The surface that this nanobody covers on a bacterial 4a-hydroxytetrahydrobiopterin dehydratase is built around the enzyme's last helix and the end of its chain. Beside them lie an early helix, the loop that follows it and part of a strand, together presenting a mixture of charged, polar and hydrophobic groups. Every structure and binding outcome described here comes from computation rather than measurement.

Target sequence: MARNTKALSDSQIKKLAPTWRVKKKQLYKKFIFSNFSDALGFIVQIGVEAERLDHHPTIHNTYNKVEIYLSTHSINGLSTLDIKLADNIDNI

Starting nanobody sequence: QVQLQESGGGLVQPGGSLRLSCAASGFTFSKYPMSWVRQAPGEGREWVSSINRNGRWKYYADSVKGRFTIARDNVKNTLYLLMDSLKSDDTAVYYCARLNRDLLSWSWGQGTQVTVSS

Backbone model:
Amino acid sequence: MARNTKALSDSQIKKLAPTWRVKKKQLYKKFIFSNFSDALGFIVQIGVEAERLDHHPTIHNTYNKVEIYLSTHSINGLSTLDIKLADNIDNI
Amino acid sequence: QVQLQESGGGLVQPGGSLRLSCAASGFTFSKYPMSWVRQAPGEGREWVSSINRNGRWKYYADSVKGRFTIARDNVKNTLYLLMDSLKSDDTAVYYCARLNRDLLSWSWGQGTQVTVSS
Repeated sequence: MARNTKALSDSQIKKLAPTWRVKKKQLYKKFIFSNFSDALGFIVQIGVEAERLDHHPTIHNTYNKVEIYLSTHSINGLSTLDIKLADNIDNI
Repeated sequence: QVQLQESGGGLVQPGGSLRLSCAASGFTFSKYPMSWVRQAPGEGREWVSSINRNGRWKYYADSVKGRFTIARDNVKNTLYLLMDSLKSDDTAVYYCARLNRDLLSWSWGQGTQVTVSS
């Protein structure tokens, strides 16, 4: 069944992605690594997951810190794709 | 079919400790993140802790941070929650949970009762 994209509610997001924060209609999480090489390796693996879903995050990296922002621009909000990508990232 | 069986609950004094276990079957346990949620009487379910598939990332609700430790054994297909410094507010039924990604819903077991008597 084809389903048009529609925003998930804050209640739905809290239930489905409890380890992520909602910031300005985006899912947000920060990951801290031992060093830059581990942070870069994590980012590459995010790339693999993003391509698999054809859904791509905003990634901000400073040394051993990686901050991830997820959203669905076509609906100016959060969709099931954001939840799926968040779950994939959590399992790297 | 996903099956999750929680155990290790009981009655404990404030400041005490408990170790919860969750036996998982019906799916490849090592390929899924796992969570603990709890439900106090008359309340909705509250997320407590999560762990990714290989145990690299562990997450805790603010209310339990520093007191609870989540762990998993992918050989024994078992999820654990070590609870230290228990308080009366921790009294709840504790559920082991897995996200069903295709349905965007959670599977959980029957739960195990934790009671912290004051």

In the starting model, the binder's CDR2 loop meets the end of the target chain through Asn52, Arg53 and Trp57. In CDR3, Arg101 pairs with target Asp87, Leu104 rests against target Leu16 and Thr80, and Trp106 hydrogen-bonds to the backbone of target Lys15. Framework Trp47 covers target Pro18 and Thr19. Each variant is made from the best design so far and compared with it.

## Variant 1: R53I+Y59I

The likely effect of R53I+Y59I is that predicted binding gets weaker. Binder Arg53 hydrogen-bonds with target Asn91, and binder Tyr59 lies against target Thr19 and Lys29. Isoleucine has neither their reach nor their polar ends, which may matter, but the variant cannot be placed reliably on the target.

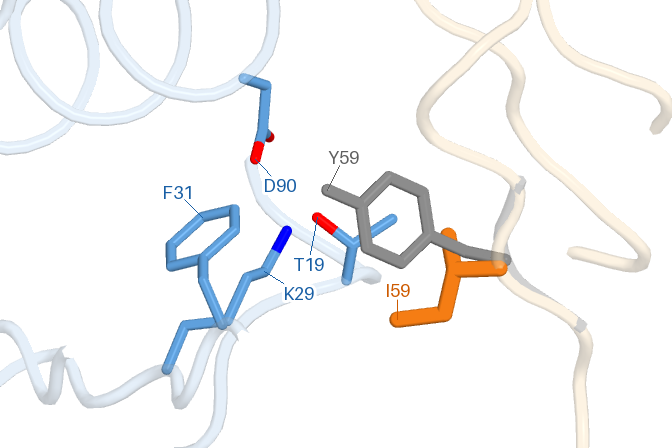
Y59I is overlaid on the earlier design's pose near target Thr19, Lys29, Phe31 and Asp90, with the old side chain gray, the new one orange and target residues blue. Each close-up shows one of several predicted models, with close polar atoms joined by dashes; a bond that most other predictions lack is treated as absent in the text.

## Variant 2: N54V+W57F

Consider N54V+W57F, which is predicted to worsen binding. Binder Asn54 only grazes target Ile92, whereas Trp57 lies against target Phe31 and Phe33 and hydrogen-bonds to the Ile92 backbone. Phenylalanine remains aromatic but has no side-chain donor. That is a plausible cost, although the new contacts are uncertain and the replacements are not tested separately.

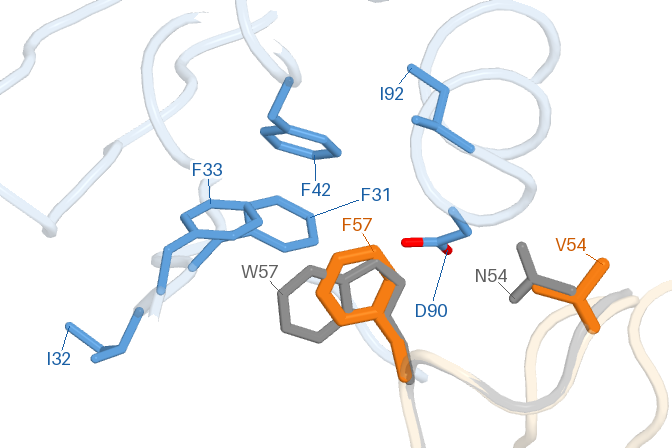
W57F and N54V are shown with target Phe31, Phe33, Phe42 and Ile92.

## Variant 3: R53Y

The computed verdict on R53Y is reduced binding. Binder Arg53 both rests against target Asn91 and hydrogen-bonds with it. In this setting, a rigid ring may be a poor substitute for the flexible arginine, though no dependable model of the complex shows why.

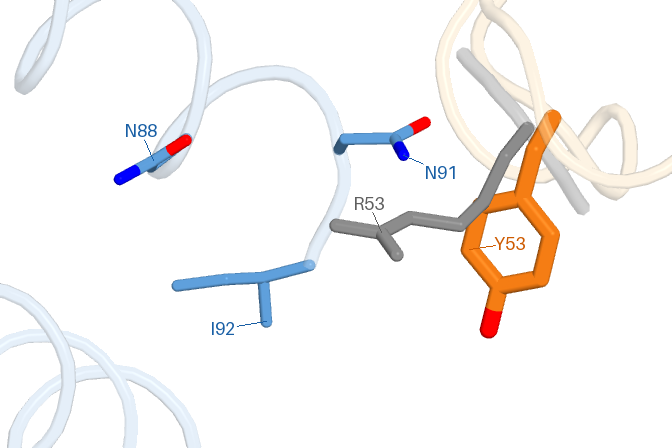
R53Y is shown beside target Asn88, Asn91 and Ile92.

## Variant 4: N52K

The expected effect of N52K is that binding gets weaker. Binder Asn52 hydrogen-bonds to the backbone of target Asp90 and Ile92. Lysine's placement is unresolved, but its longer side chain probably overshoots a spacing that suits a short amide.

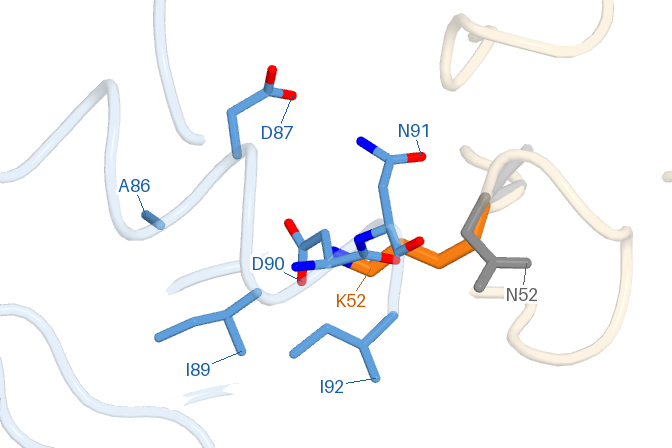
N52K is overlaid on the earlier pose near target Asp87, Asp90, Asn91 and Ile92.

## Variant 5: N54G+L104N

Consider N54G+L104N, which tends to worsen modelled binding. Binder Asn54 is peripheral, while Leu104 supplies a nonpolar contact with target Leu16 and Thr80. A polar asparagine may suit that patch poorly, and glycine may loosen CDR2. The modelled complex is too uncertain to distinguish these explanations.

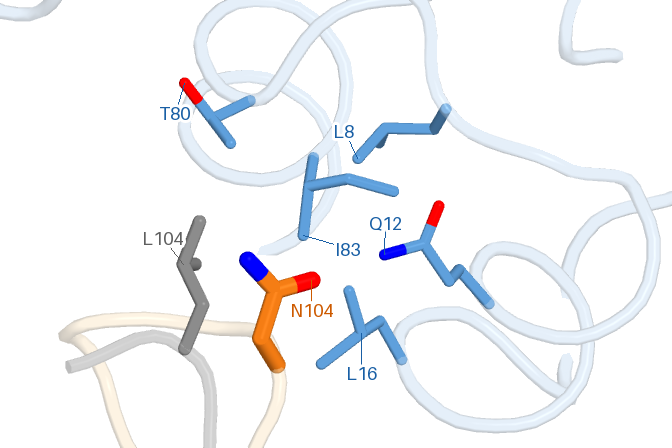
L104N is shown with target Leu8, Leu16, Thr80 and Ile83.

## Variant 6: N52Q+R101Y

The predicted verdict on N52Q+R101Y is reduced binding. Glutamine extends the amide of binder Asn52 by one carbon, possibly misaligning it with the target backbone. Tyrosine cannot reproduce the salt bridge from binder Arg101 to target Asp87. No reliable arrangement emerges, and either change could be responsible.

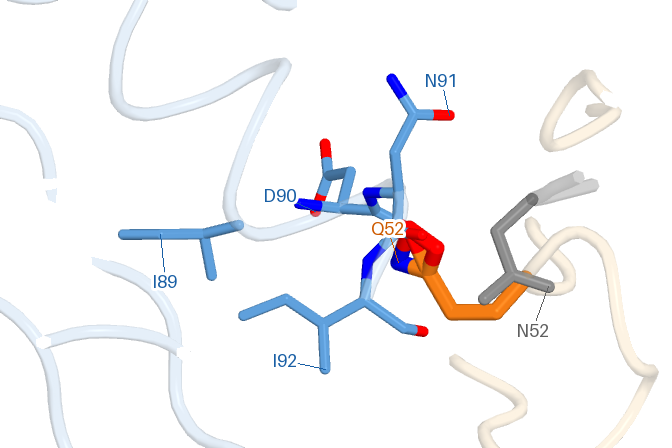
N52Q is shown beside target Ile89, Asp90, Asn91 and Ile92.

## Variant 7: S50Q+L99V

The likely effect of S50Q+L99V is weaker computed binding. Binder Ser50 only brushes target Thr19, and binder Leu99 makes similarly light contact with target Leu16 and Asp87. These marginal contacts do not explain the decline, and the variant has no trustworthy pose.

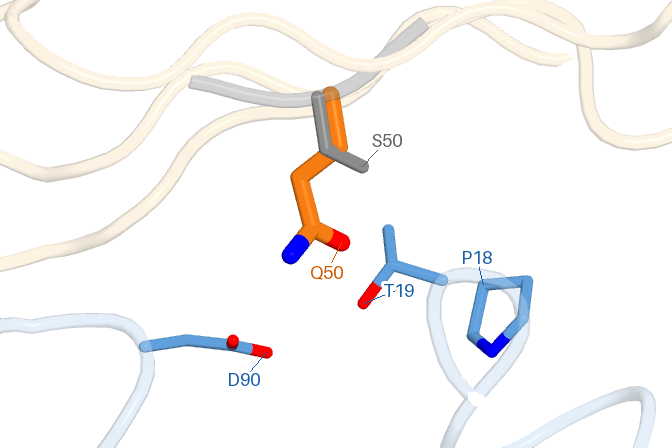
S50Q is shown with target Pro18, Thr19 and Asp90.

## Variant 8: R56K+S105G

Consider R56K+S105G, which is expected to worsen binding. Binder Arg56 and Ser105 sit at the fringe, just reaching target Ile92 and Leu16, respectively. The new geometry is uncertain, and the old contacts offer no clear explanation.

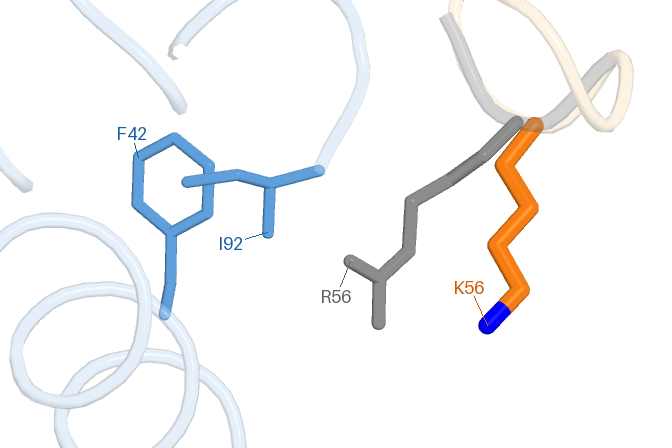
R56K is overlaid on the earlier pose near target Phe42 and Ile92.

## Variant 9: R53Y+W57K

The modelled verdict on R53Y+W57K is reduced binding. R53Y is already unfavorable alone in this background, so the lysine's share is unknown. It removes the binder's broad ring from target Phe31 and Phe33, and no new contacts can be assigned reliably. The starting sequence remains the best design so far.

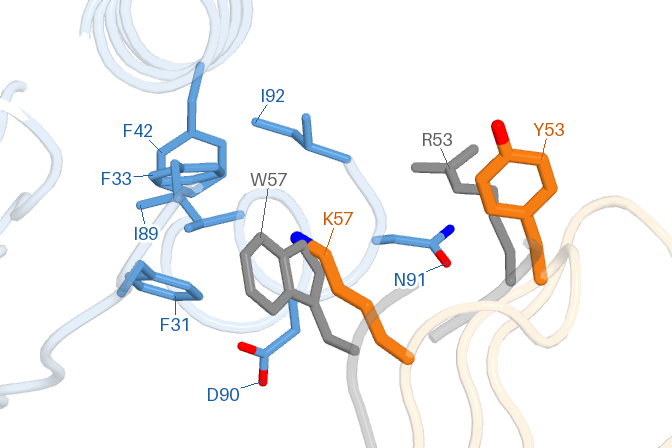
W57K and R53Y are shown with target Phe31, Phe33, Asn91 and Ile92.

## Variant 10: W57R+R101T

The predicted effect of W57R+R101T is that binding gets stronger. Binder Arg57 keeps the hydrogen bond to the backbone of target Ile92 and lies against Phe33 and Phe42 instead of Phe31 and Phe33. Because Ile92 ends the target chain, its terminal carboxylate may favor a positive neighbor.

Binder Thr101 gives up the salt bridge to target Asp87 and the hydrogen bond to Asn88, and sits against Lys84 and Asp87. Elsewhere, binder Asp102 gains a salt bridge to target Lys84, and the backbone of binder Lys31 bonds to target Asn91, while binder Asn52 loses its bond to target Asp90. The interface appears to resettle, and neither replacement can take sole credit. Both are carried forward.

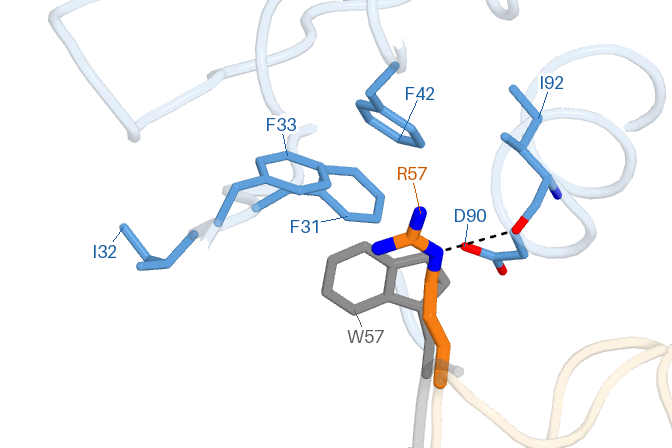
W57R is shown with target Phe31, Phe33, Phe42 and Ile92.

## Variant 11: R53Y

Consider R53Y in this new background, where it tends to improve predicted binding. Binder Tyr53 stays against target Asn91 and still bonds to it through its own backbone. Arginine's bond to the Asn91 backbone and its contact with target Ile92 disappear, but binder Tyr59 gains a hydrogen bond to the backbone of target Asp90.

The same replacement is unfavorable in variant 3, so its value depends on W57R, R101T or both. Perhaps arginine at 57 makes another at 53 dispensable. R53Y is kept.

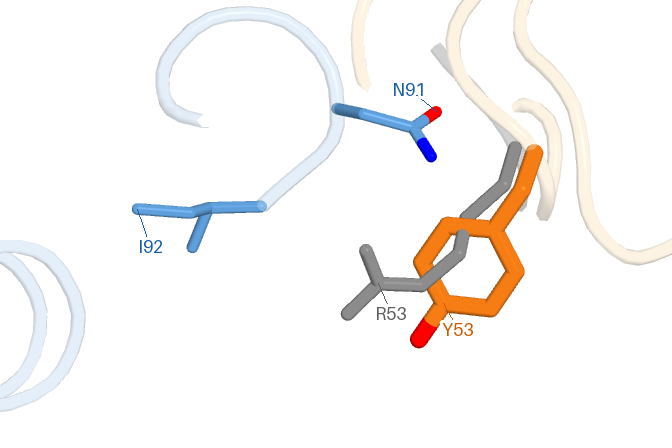
R53Y is shown beside target Asn91 and Ile92.

## Variant 12: K31R+R57K

The computed verdict on K31R+R57K is greatly reduced binding. Both replacements preserve charge, yet the variant finds no convincing position on the target. Binder Lys31 bonds to target Asn91 through its backbone, which arginine could also do. Lysine at 57 lacks the flat guanidinium group that may suit target Phe33, Phe42 and Ile92, but its effect is not isolated.

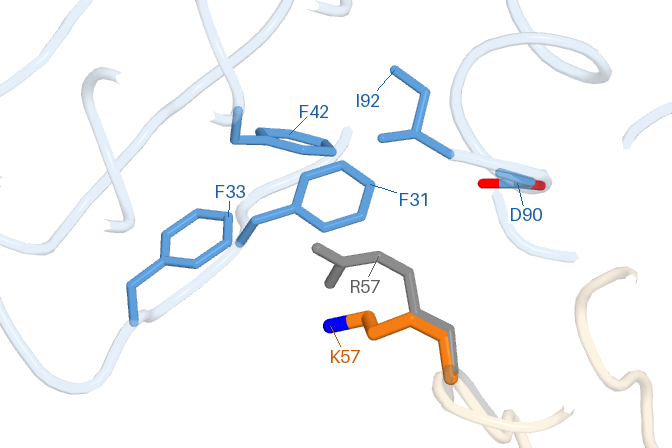
R57K is overlaid on the earlier pose near target Phe33, Phe42 and Ile92.

## Variant 13: Y32N+S105W

The expected effect of Y32N+S105W is that binding gets much weaker. Binder position 32 skims target Asn91 both before and after. Binder Ser105 lightly touches target Leu16, whereas Trp105 finds no consistent partner. The bond from binder Tyr59 to the backbone of target Asp90 is also lost, suggesting that peripheral changes can disturb contacts elsewhere.

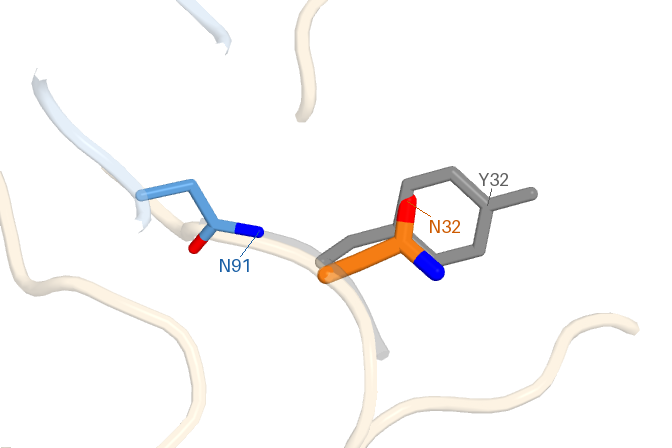
Y32N is shown beside target Asn91.

## Variant 14: R57L+L99F

Consider R57L+L99F, which is predicted to worsen binding sharply. Leucine offers target Phe33 and Phe42 a nonpolar surface but has no side-chain donor for Ile92. Phenylalanine at binder position 99 may crowd the space near target Leu16 and Asp87. Without a dependable pose, both explanations remain tentative.

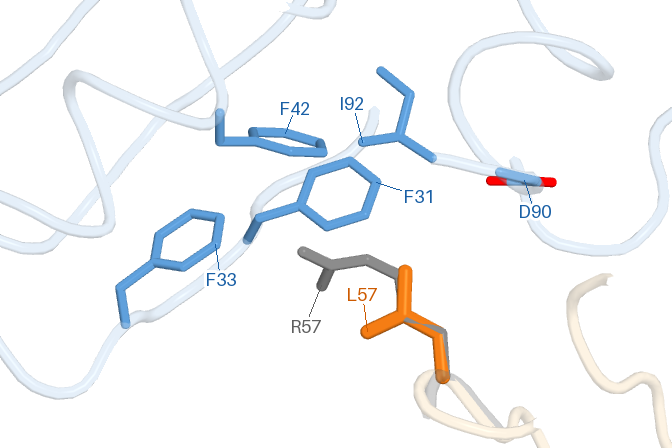
R57L is overlaid on the earlier pose near target Phe33, Phe42 and Ile92.

## Variant 15: Y59N+L104I

The modelled verdict on Y59N+L104I is greatly reduced binding. Binder Asn59 still meets target Thr19 and now hydrogen-bonds to Lys29, but loses tyrosine's hold on Asp90. Binder Leu104 fits against target Leu16, Thr80 and Ile83, whereas isoleucine, branching nearer the backbone, only grazes Leu16 and Thr80.

Binder Arg57 shifts from target Phe42 to Phe31, and binder Trp106 gains contact with target Leu16. Binder Asn52 and Thr101 lose their packing against target Asn91 and Asp87, respectively. Reach and shape may both matter here.

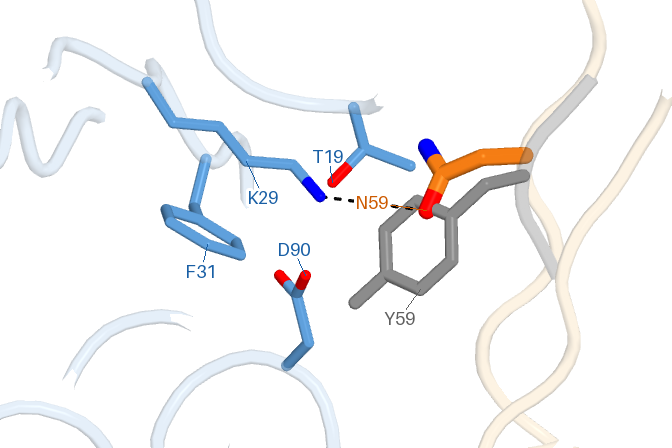
Y59N is shown with target Thr19, Lys29, Phe31 and Asp90.

## Variant 16: Y59I+L104N

The likely effect of Y59I+L104N is far weaker predicted binding. Isoleucine lacks the length and hydroxyl with which binder Tyr59 can reach target Asp90, and asparagine brings a polar group to the patch around target Leu16 and Ile83. The variant cannot be positioned with confidence, so these costs are inferred.

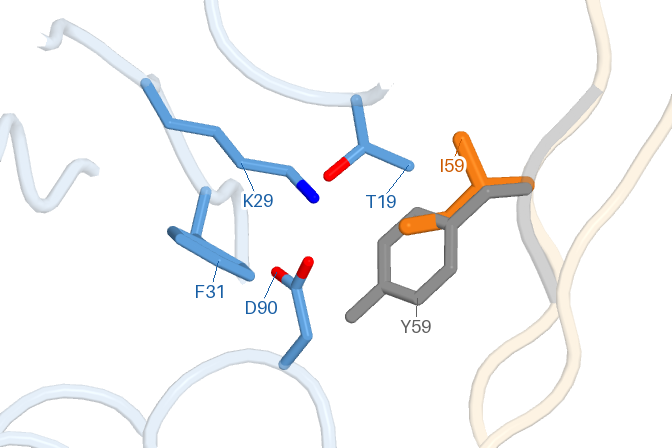
Y59I is overlaid on the earlier pose near target Thr19, Lys29 and Asp90.

## Variant 17: Y59A+W106L

Consider Y59A+W106L, which is expected to worsen binding severely. Alanine removes the binder ring spanning target Thr19, Lys29 and Asp90. Leucine lacks the donor that binder Trp106 offers the backbone of target Lys15. Either loss could contribute, and the resulting arrangement is unresolved. Variant 11 remains the best design so far.

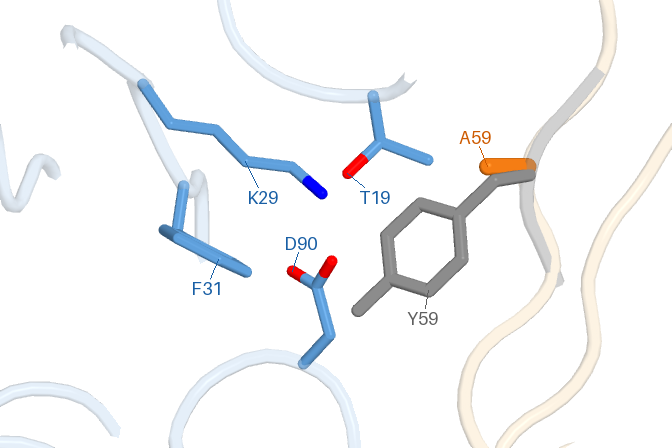
Y59A is overlaid on the earlier pose near target Thr19, Lys29 and Asp90.

## Variant 18: P33K+L103A

The predicted verdict on P33K+L103A is greatly improved binding. Binder Pro33, in CDR1, simply rests against target Asn91. Lysine keeps that contact, lies along target Asp90 and forms salt bridges with Asp87 and Asp90. Its backbone, which unlike proline's has an amide hydrogen, also bonds to Asn91.

Binder position 103 has no lasting target contact as either leucine or alanine, and binder Leu104 loses contact with target Ile83. The new charge pairing is a plausible explanation for the gain, although an indirect contribution from L103A cannot be excluded. Both replacements are kept.

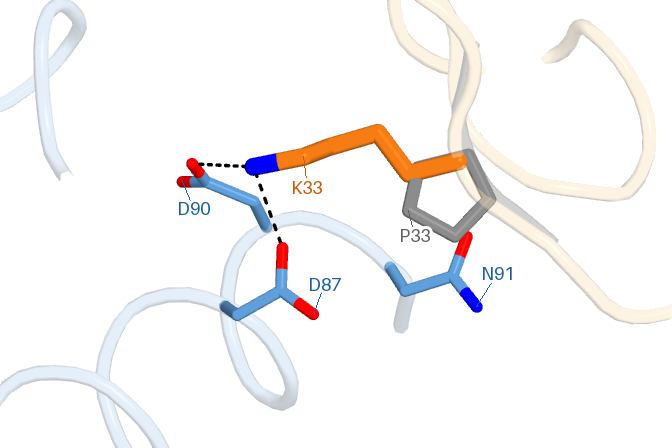
P33K is shown with target Asp87, Asp90 and Asn91.

## What the target wants from a binder

The best design overall is variant 18, which carries P33K+R53Y+W57R+R101T+L103A. It is predicted to bind far better than the start, and its interface is modelled with confidence.

Final nanobody sequence: QVQLQESGGGLVQPGGSLRLSCAASGFTFSKYKMSWVRQAPGEGREWVSSINYNGRRKYYADSVKGRFTIARDNVKNTLYLLMDSLKSDDTAVYYCARLNTDALSWSWGQGTQVTVSS

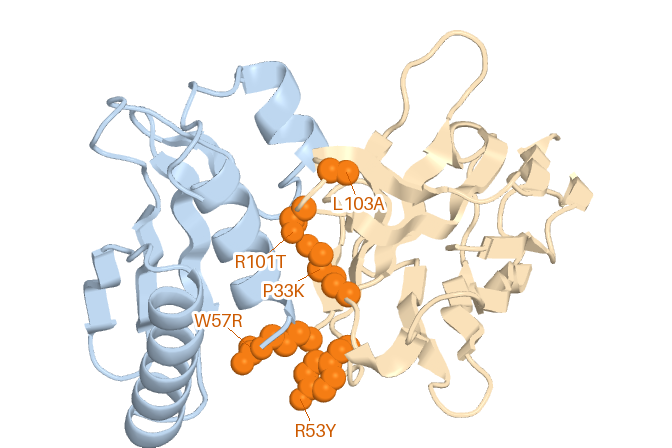
The whole final complex is shown with the target pale blue, the binder pale orange and the side chains that differ from the start as orange spheres.

The predictions favor complementary charges along the target's last helix. Binder Lys33 pairs with target Asp87 and Asp90, binder Asp102 pairs with target Lys84, and a compact Thr101 lies alongside. At the end of the target chain, they favor a short amide at binder position 52 and arginine at 57, both bonding to the Ile92 backbone. Target Asn91 is held by the binder backbone at 31, 33 and 53, with tyrosine preferred at 53 only once W57R+R101T is present.

Around this polar center, the favored binder has a long aromatic side chain with a hydroxyl at 59 and leucine at 104 against target Leu16 and Thr80. It also retains Leu99 beside target Leu16, and tryptophans at 47 and 106 over target Pro18.

The predictions discourage lengthening binder residue 52, shortening 59, or changing the branching or polarity of 104. Variants with phenylalanine, leucine or lysine at 57 also fare poorly. Most of these preferences rest on paired replacements, so they are less certain for any one position. Even conservative or peripheral replacements can accompany a large predicted loss, and each is best judged in the design that will carry it.